Q: What chemical problem does this site pose for a binder?

A: The target, a Cupin 2 conserved barrel domain-containing protein from Rhodobacterales, presents a surface made mostly of strands, where valines and aromatic rings lie among acidic and basic side chains. A binder has to cover the greasy parts while satisfying the charges and backbone groups around them. All structures and gains or losses in binding here are computed, not measured.

Q: The target sequence is: MKVEKRHIRSFRVHPLGFYYLVLSSGEVTRRLHVYSENADFSADNTWHTHEFDLDSNVLAGSIKNYIAEFVPDREANLKEFSVTYDDGRSILHETGRLGAISEVVNFTCGAGQHYFIKAGTIHRAKNMDSRCVTHVRMRHQGQKIFSYGSEESPFLRRQVSDTESSEIFEILRENDLIAF

The starting design, a 73-residue minibinder, is: DDFDESESEADLRWKRQIFIAALRNFLLVMRFFRRNSRRMSPAGRRAAIRAAQREMESVLEARREYLEELRRQ

The predicted pose of the binder on its target:
Amino acid sequence: MKVEKRHIRSFRVHPLGFYYLVLSSGEVTRRLHVYSENADFSADNTWHTHEFDLDSNVLAGSIKNYIAEFVPDREANLKEFSVTYDDGRSILHETGRLGAISEVVNFTCGAGQHYFIKAGTIHRAKNMDSRCVTHVRMRHQGQKIFSYGSEESPFLRRQVSDTESSEIFEILRENDLIAF
Amino acid sequence: DDFDESESEADLRWKRQIFIAALRNFLLVMRFFRRNSRRMSPAGRRAAIRAAQREMESVLEARREYLEELRRQ
């Protein structure tokens, strides 16, 4: 798997604190995710679900995944939101449920390893190395999306700057992921 | 010289990877439950059981898809 140099400028920023490039779209969408210690554009990394099945191969560095359950409790303060998209922006709708997150598993995957998160599973992820690259496949399932506890501000998934582009290039080059 | 995995071989490998990862998730949830069940609240134990059930369902689905792909070979 290699990225052509001319495509580096097509990376975008993601609210969960990584740069991403869409490699293909369809019933399965493929993306390349690049994590950097210098990324300073993340929103809160909240517990959330996806509408899609997530299959990820770690190409460089390592990433820690967390899986959890939501425990309803009317006396707790953590709000559940459903998430919809309008014109590329997320919109949070309170479901009316309050509760707590109960983490049930975490695991770390390094280069050459692979992980899977079923659509609808409450999870979050954190790069454990300053630089991490994953190849992600998303099989769309149309599941309802939930987010827990954080009122997300609008986030523009802007194209990377020249400085960010140079850093992405160096990370990919160092890991033999650039096609010359 | 040039090894070029066929599209069907890639699909088989992909589905196998998902099945293995789903099984690992289930086993990790079960291990977490076994190690921590005595210290869990009743609500925490129910959450861990629900997580195990969800991961088992994922394993069964991934296994079915893998076996279906294997038959196509």
């Amino acid at each position: 798997m290699k990225v052509e140099k001319r495509h580096i400028r097509s990376f975008r920023v993601h609210p969960l604190g990584f740069y991403y490039l869409v490699l293909s779209s369809g019933e399965v969408t493929r993306r390349l995710h690049v994590y950097s210690e210098n990324a300073d554009f993340s929103a809160d990394n909240t517990w959330h679900t996806h509408e899609f099945d997530l299959d990820s191969n770690v190409l460089a560095g390592s990433i820690k995944n967390y899986i959890a359950e939501f425990v309803p409790d009317r006396e707790a303060n953590l709000k559940e939101f459903s998430v919809t998209y309008d014109d590329g922006r997320s919109i949070l709708h309170e479901t009316g449920r309050l509760g707590a997150i109960s983490e049930v598993v975490n695991f770390t995957c390094g280069a050459g390893q692979h992980y899977f998160i079923k659509a609808g599973t409450i999870h979050r992820a954190k790069n454990m190395d300053s630089r991490c690259v994953t190849h992600v496949r998303m099989r769309h399932q149309g599941q309802k999306i939930f987010s827990y506890g954080s009122e997300e501000s609008p986030f523009l998934r802007r194209q990377v700057s020249d400085t960010e582009s140079s850093e992405i290039f160096e990370i990919l080059r160092e890991n033999d992921l650039i096609a010359f | 010289d040039d090894f070029d995995e066929s599209e069907s071989e890639a699909d088989l490998r992909w589905k196998r990877q998902i099945f293995i990862a789903a099984l690992r998730n289930f086993l990790l949830v079960m291990r977490f439950f076994r190690r921590n069940s005595r210290r869990m609240s009743p609500a925490g134990r129910r959450a861990a059981i629900r997580a195990a059930q969800r991961e088992m369902e994922s394993v069964l689905e991934a296994r079915r898809e893998y076996l279906e792909e294997l038959r196509r070979q």

How do they meet?

A: The binder's first helix runs from the target's D55 and R137, past H114 and F116, to V104 and V105. Its second helix reaches E69, K118 and R139. Each round is compared with the reference, the best design so far.

Q: Begin with I20→E/E57→R, on the first and second helices respectively. Neither original residue touches the target steadily. Is this variant predicted to bind less well?

A: No, better, and it becomes the reference. E20 only grazes the target's H114 and R57 has no steady partner, while the binder's R50 gains a hydrogen bond to the backbone of target F70. The benefit may be indirect, and neither substitution can be credited alone.

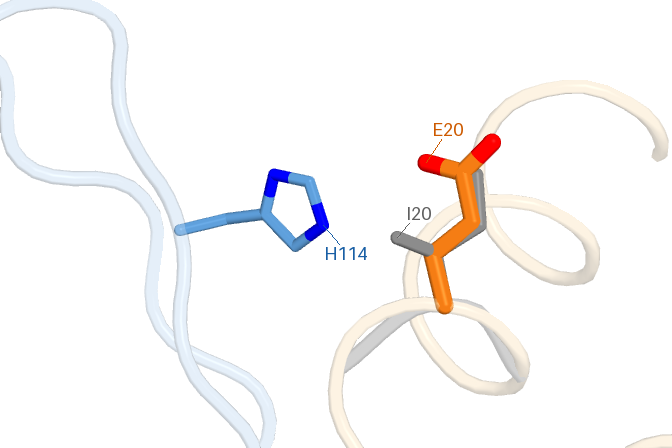
I20→E beside H114, with the old side chain gray, the new one orange and target residues blue, as in every close-up. Each close-up shows one of several predicted models, with close polar atoms joined by dashes; only those that persist from model to model count as bonds in the text.

Q: The binder's Q17, on the first helix, rests against the target's H114 and shares a backbone hydrogen bond with it. True or false: Q17→D would outperform the reference.

A: False, it is predicted to underperform. D17 keeps both interactions, so the contacts do not explain the loss.

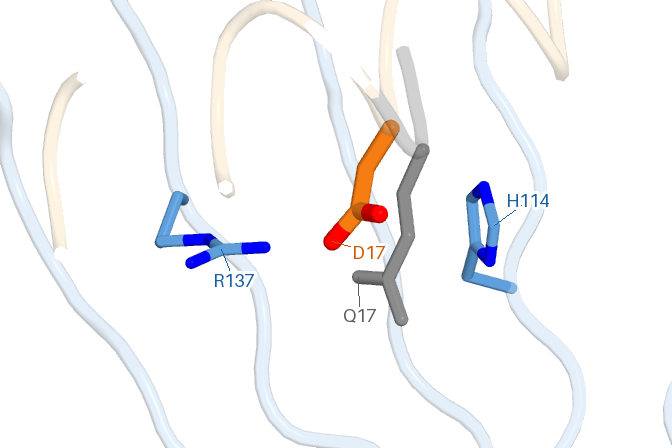
Q17→D with the target's H114 and R137.

Q: On the second helix, A51 sits against the target's E69 and V104, and E61 forms a salt bridge with its K118. After A51→R/E61→Y, does the modelled binder attach better?

A: No, far less well, with no reliable bound arrangement. Crowding at position 51 or the loss of the charge pair at 61 could be responsible.

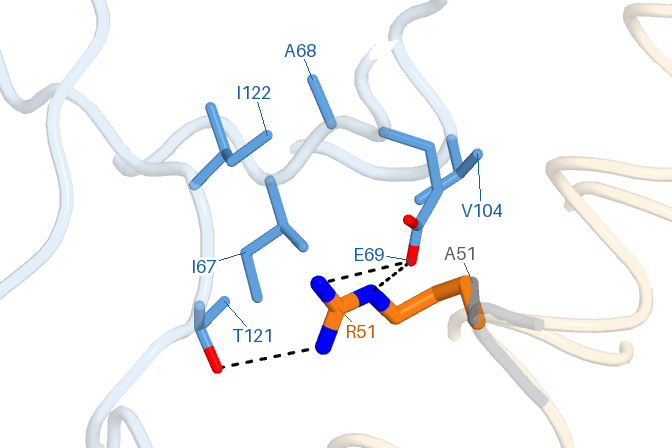
A51→R near the target's I67, E69 and V104.

Q: W14, on the first helix, lies against the target's D55 and R137, and A47, on the second, against its E69. Does W14→Y/A47→N push predicted affinity up or down?

A: Down sharply, and the binder's placement becomes uncertain. Tyrosine may cover less surface than tryptophan, or asparagine may fit poorly where alanine sat. The two effects cannot be separated.

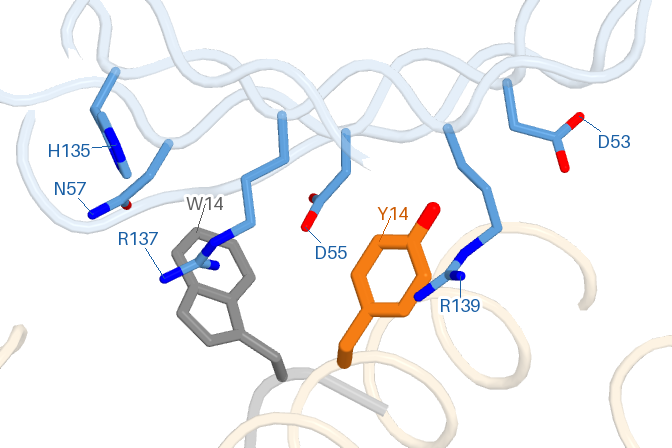
W14→Y near the target's D55, H135 and R137.

Q: Does A51→R alone, replacing that alanine against target E69 and V104, reduce computed affinity?

A: Yes, greatly, again without a dependable pose. This substitution is enough to account for the earlier failure, leaving the effect of E61→Y unknown. Arginine could in principle pair with E69, but the helix probably lies too close to the target here to admit it.

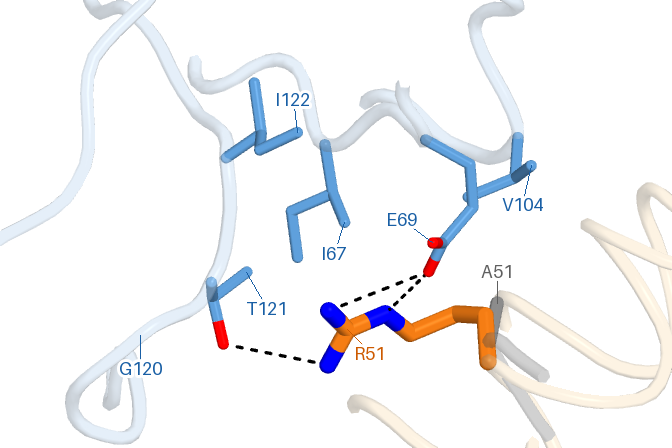
A51→R with the target's E69, V104 and T121.

Q: The binder's E20 just brushes the target's H114. Is E20→R expected to make it stick better?

A: No, binding is predicted to worsen. R20 finds no steady partner. Perhaps a negative charge suits the surroundings better, including the binder's own R24 one helical turn away.

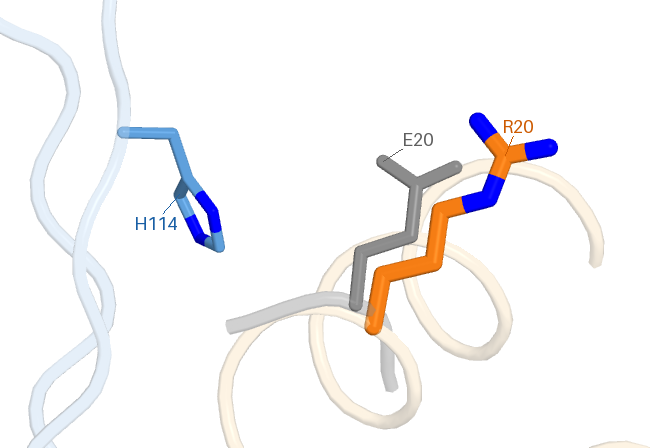
E20→R beside the target's H114.

Q: N25, on the first helix, hydrogen-bonds to the backbone of target F116. Does the N25→L variant bind less well in the predictions?

A: Yes, far less well, and it has no convincing pose. Leucine is similar in size but its side chain cannot hydrogen-bond, so it probably leaves a covered backbone group unsatisfied.

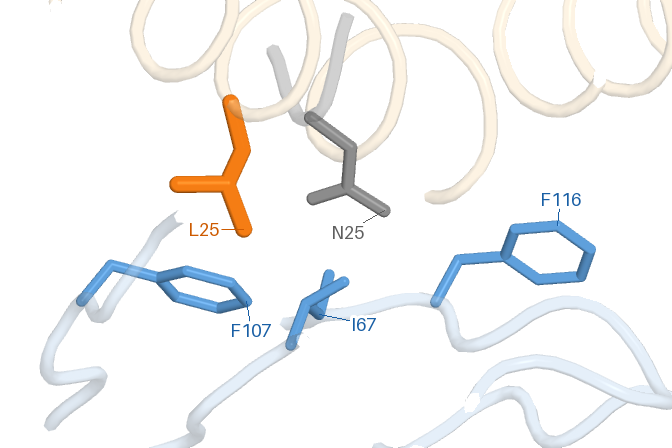
N25→L, with the variant laid onto the earlier design's pose, near the target's I67, F107 and F116.

Q: F32, further along that helix, leans on the target's V104. True or false: F32→R would beat the reference.

A: True, it is predicted to bind better and becomes the new reference. R32 hydrogen-bonds to the V104 backbone and lies against V105, although the binder's R50 loses its bond to F70. Arginine plausibly suits this spot because its hydrocarbon stem can touch a valine while its tip reaches the strand's backbone.

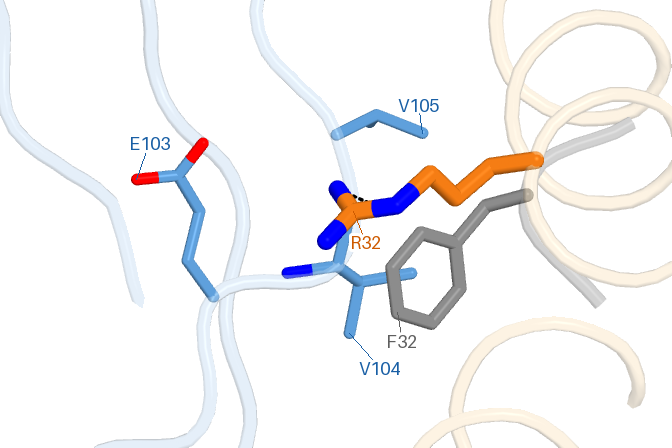
F32→R with the target's E103, V104 and V105.

Q: A22, on the first helix, scarcely meets the target's F116, while R50, on the second, now forms a salt bridge with its E69. After A22→I/R50→H, is attachment predicted to improve?

A: No, it is much weaker. I22 packs against F116 and the binder's R32 gains a salt bridge with target E103, but H50 hardly reaches E69 and the binder's S58 loses touch with K118. The missing bridge to E69 may outweigh the gains, or the bulkier isoleucine may shift the helices.

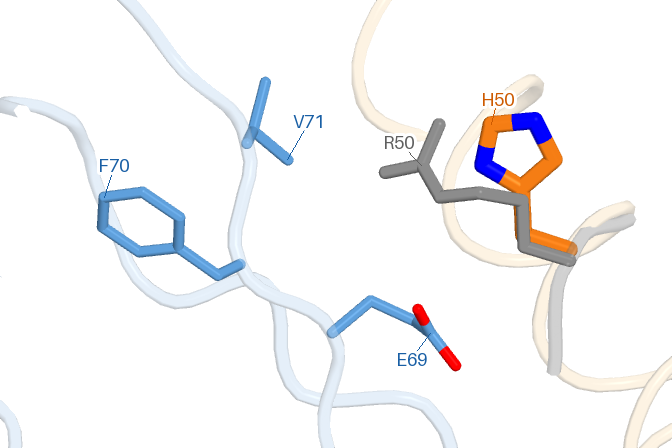
R50→H near the target's E69, F70 and V71.

Q: R13, on the first helix, sits near the target's like-charged R137, and E55, on the second, grazes its I67 and T121. Does R13→S/E55→Y move computed affinity up or down?

A: Far down, with no trustworthy pose. Removing a repulsion might be expected to help, so tyrosine may crowd the interface, or serine may weaken the helix. Neither is tested alone.

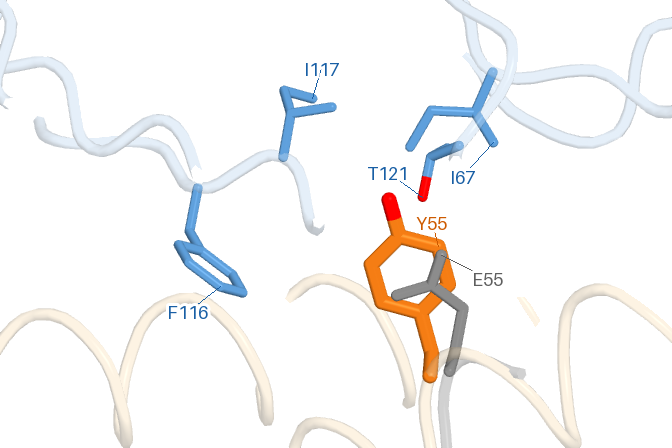
E55→Y near the target's I67, F116 and T121.

Q: R24, on the first helix, hydrogen-bonds to the backbone of target H114. Does R24→G reduce predicted affinity?

A: Yes, by a large margin. G24 makes no lasting contact. Glycine gives up the hydrogen bond and also tends to destabilize helices, and both probably matter.

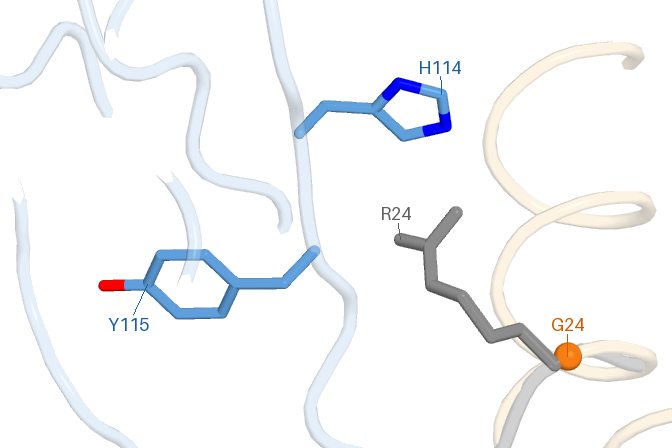
R24→G with the target's H114 and Y115.

Q: I18, on the first helix, packs against the target's D55 and F116. Does I18→F make the modelled binder stick better?

A: No, far worse, and no clear pose emerges. A rigid, nonpolar ring may fit badly here, and it offers the nearby aspartates no complementary charge.

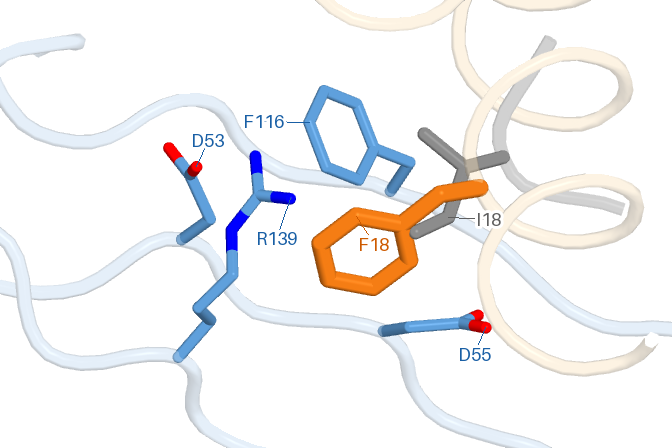
I18→F among the target's D53, D55, F116 and R139.

Q: Q17 now hydrogen-bonds to the target's N57 as well as contacting H114, and I18 still meets D55 and F116. Is Q17→R/I18→V predicted to bind less well?

A: Yes, less well. Both positions keep their partners, but R17 brings a positive charge close to the target's R137. That repulsion, or looser packing by the smaller valine, could explain the drop.

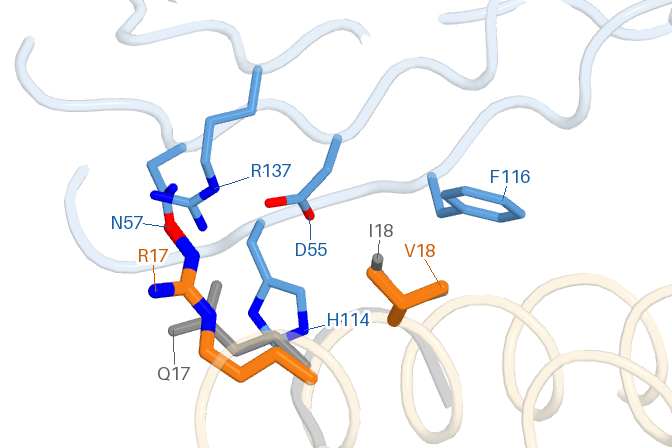
Q17→R/I18→V with the target's D55, N57, H114, F116 and R137.

Q: Take I18 again, against target D55 and F116, together with L28, which touches target F107 from the same helix. True or false: I18→M/L28→V would outperform the reference.

A: False, it is predicted to do far worse and cannot be placed with confidence. Valine may fall short of F107, and methionine brings no charge to pair with D55, but the blame cannot be divided.

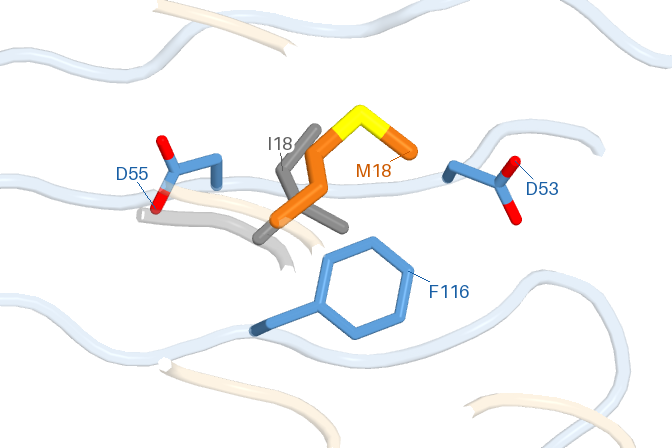
I18→M near the target's D53, D55 and F116.

Q: V29, on the first helix, nestles against the target's V104 and V105. After V29→W, does the binder attach better in the model?

A: No, much less well, with no settled pose. Tryptophan is hydrophobic too, but probably too large for a space that valine already fills.

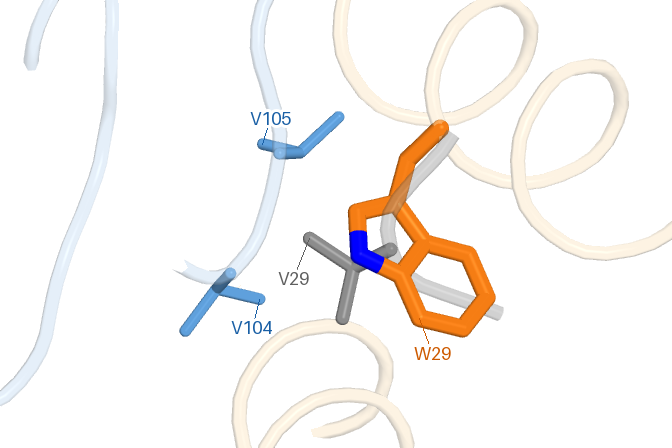
V29→W beside the target's V104 and V105.

Q: F3, in a loop near the binder's start, has no steady contact with the target. Does F3→D push predicted affinity up or down?

A: Neither direction, it seems, so the reference stays. D3 also makes no contact, as fits a position away from the interface. The binder's R50 regains its hydrogen bond to the target's F70 backbone, without evident benefit.

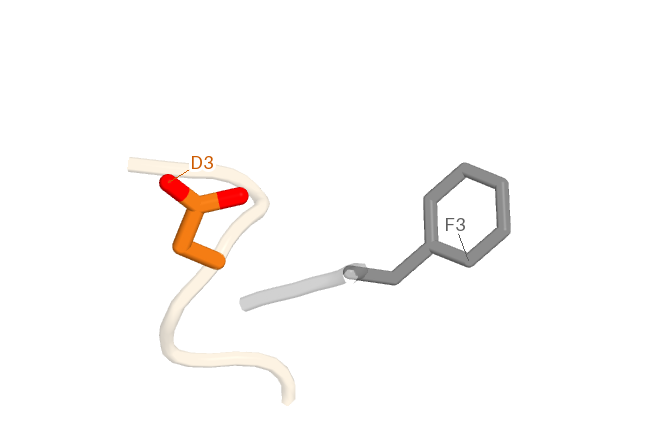
F3→D, with the old binder laid onto the new pose and no target residue close enough to be drawn.

Q: Consider I18→R/R32→V/R54→T/S58→N. On the first helix, I18 meets target D55 and F116, and R32 meets the V104 backbone and V105. On the second, R54 forms a salt bridge with E69 and a hydrogen bond with T121, and S58 touches K118. Does this set reduce computed affinity?

A: No, it raises it, giving a new reference. R18 forms salt bridges with the target's D53 and D55 and still packs against F116, despite the like-charged R139 nearby. V32 keeps only the V105 contact, T54 has no steady partner, and N58 touches both F116 and K118.

Elsewhere, the binder's D11 pairs with R137, R13 hydrogen-bonds to N57, and W14 trades V28 for S56. Its Q17 loses the backbone bond to H114, and E65 loses its bridge to R139. Matching the aspartates with arginine is a plausible source of the gain, but no variant isolates it.

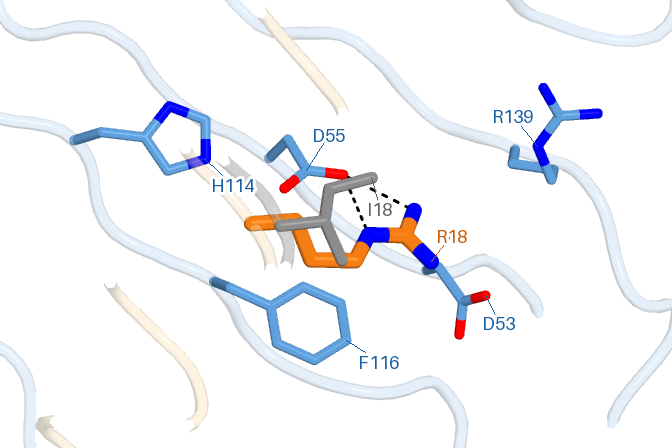
I18→R among the target's D53, D55, H114, F116 and R139.

Q: Which design is best overall?

A: That last one, which is predicted to bind far better than the start, with a confidently modelled interface. It carries I18→R/I20→E/F32→V/R54→T/E57→R/S58→N.

Its sequence is: DDFDESESEADLRWKRQRFEAALRNFLLVMRVFRRNSRRMSPAGRRAAIRAAQTEMRNVLEARREYLEELRRQ

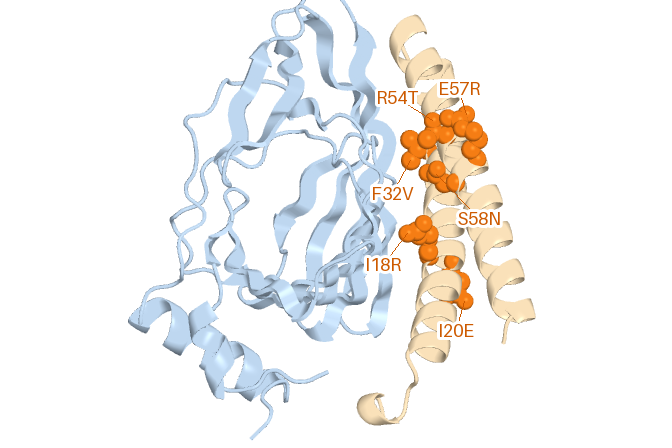
The whole final complex, with the target pale blue, the binder pale orange and side chains that differ from the start as orange spheres.

Q: What does this target want from a binder?

A: The predictions favor a first helix that hydrogen-bonds to the target's backbone, through R24 to H114 and N25 to F116. Around these, the binder's W14 covers the surface near D55 and R137, Q17 meets N57 and H114, and A21 fits against Y115 and F116. Its L28, V29 and V32 supply modest hydrophobic side chains for the patch of V104, V105 and F107, though arginine also serves at 32.

The best model also matches charges, pairing binder R18 with D53 and D55, D11 with R137, R50 with E69, and E61 with K118, although none of these pairs is tested alone. The predictions argue against bulky side chains at 29 and 51, phenylalanine at 18, aspartate at 17, arginine at 20, and giving up the hydrogen bonds at 24 and 25.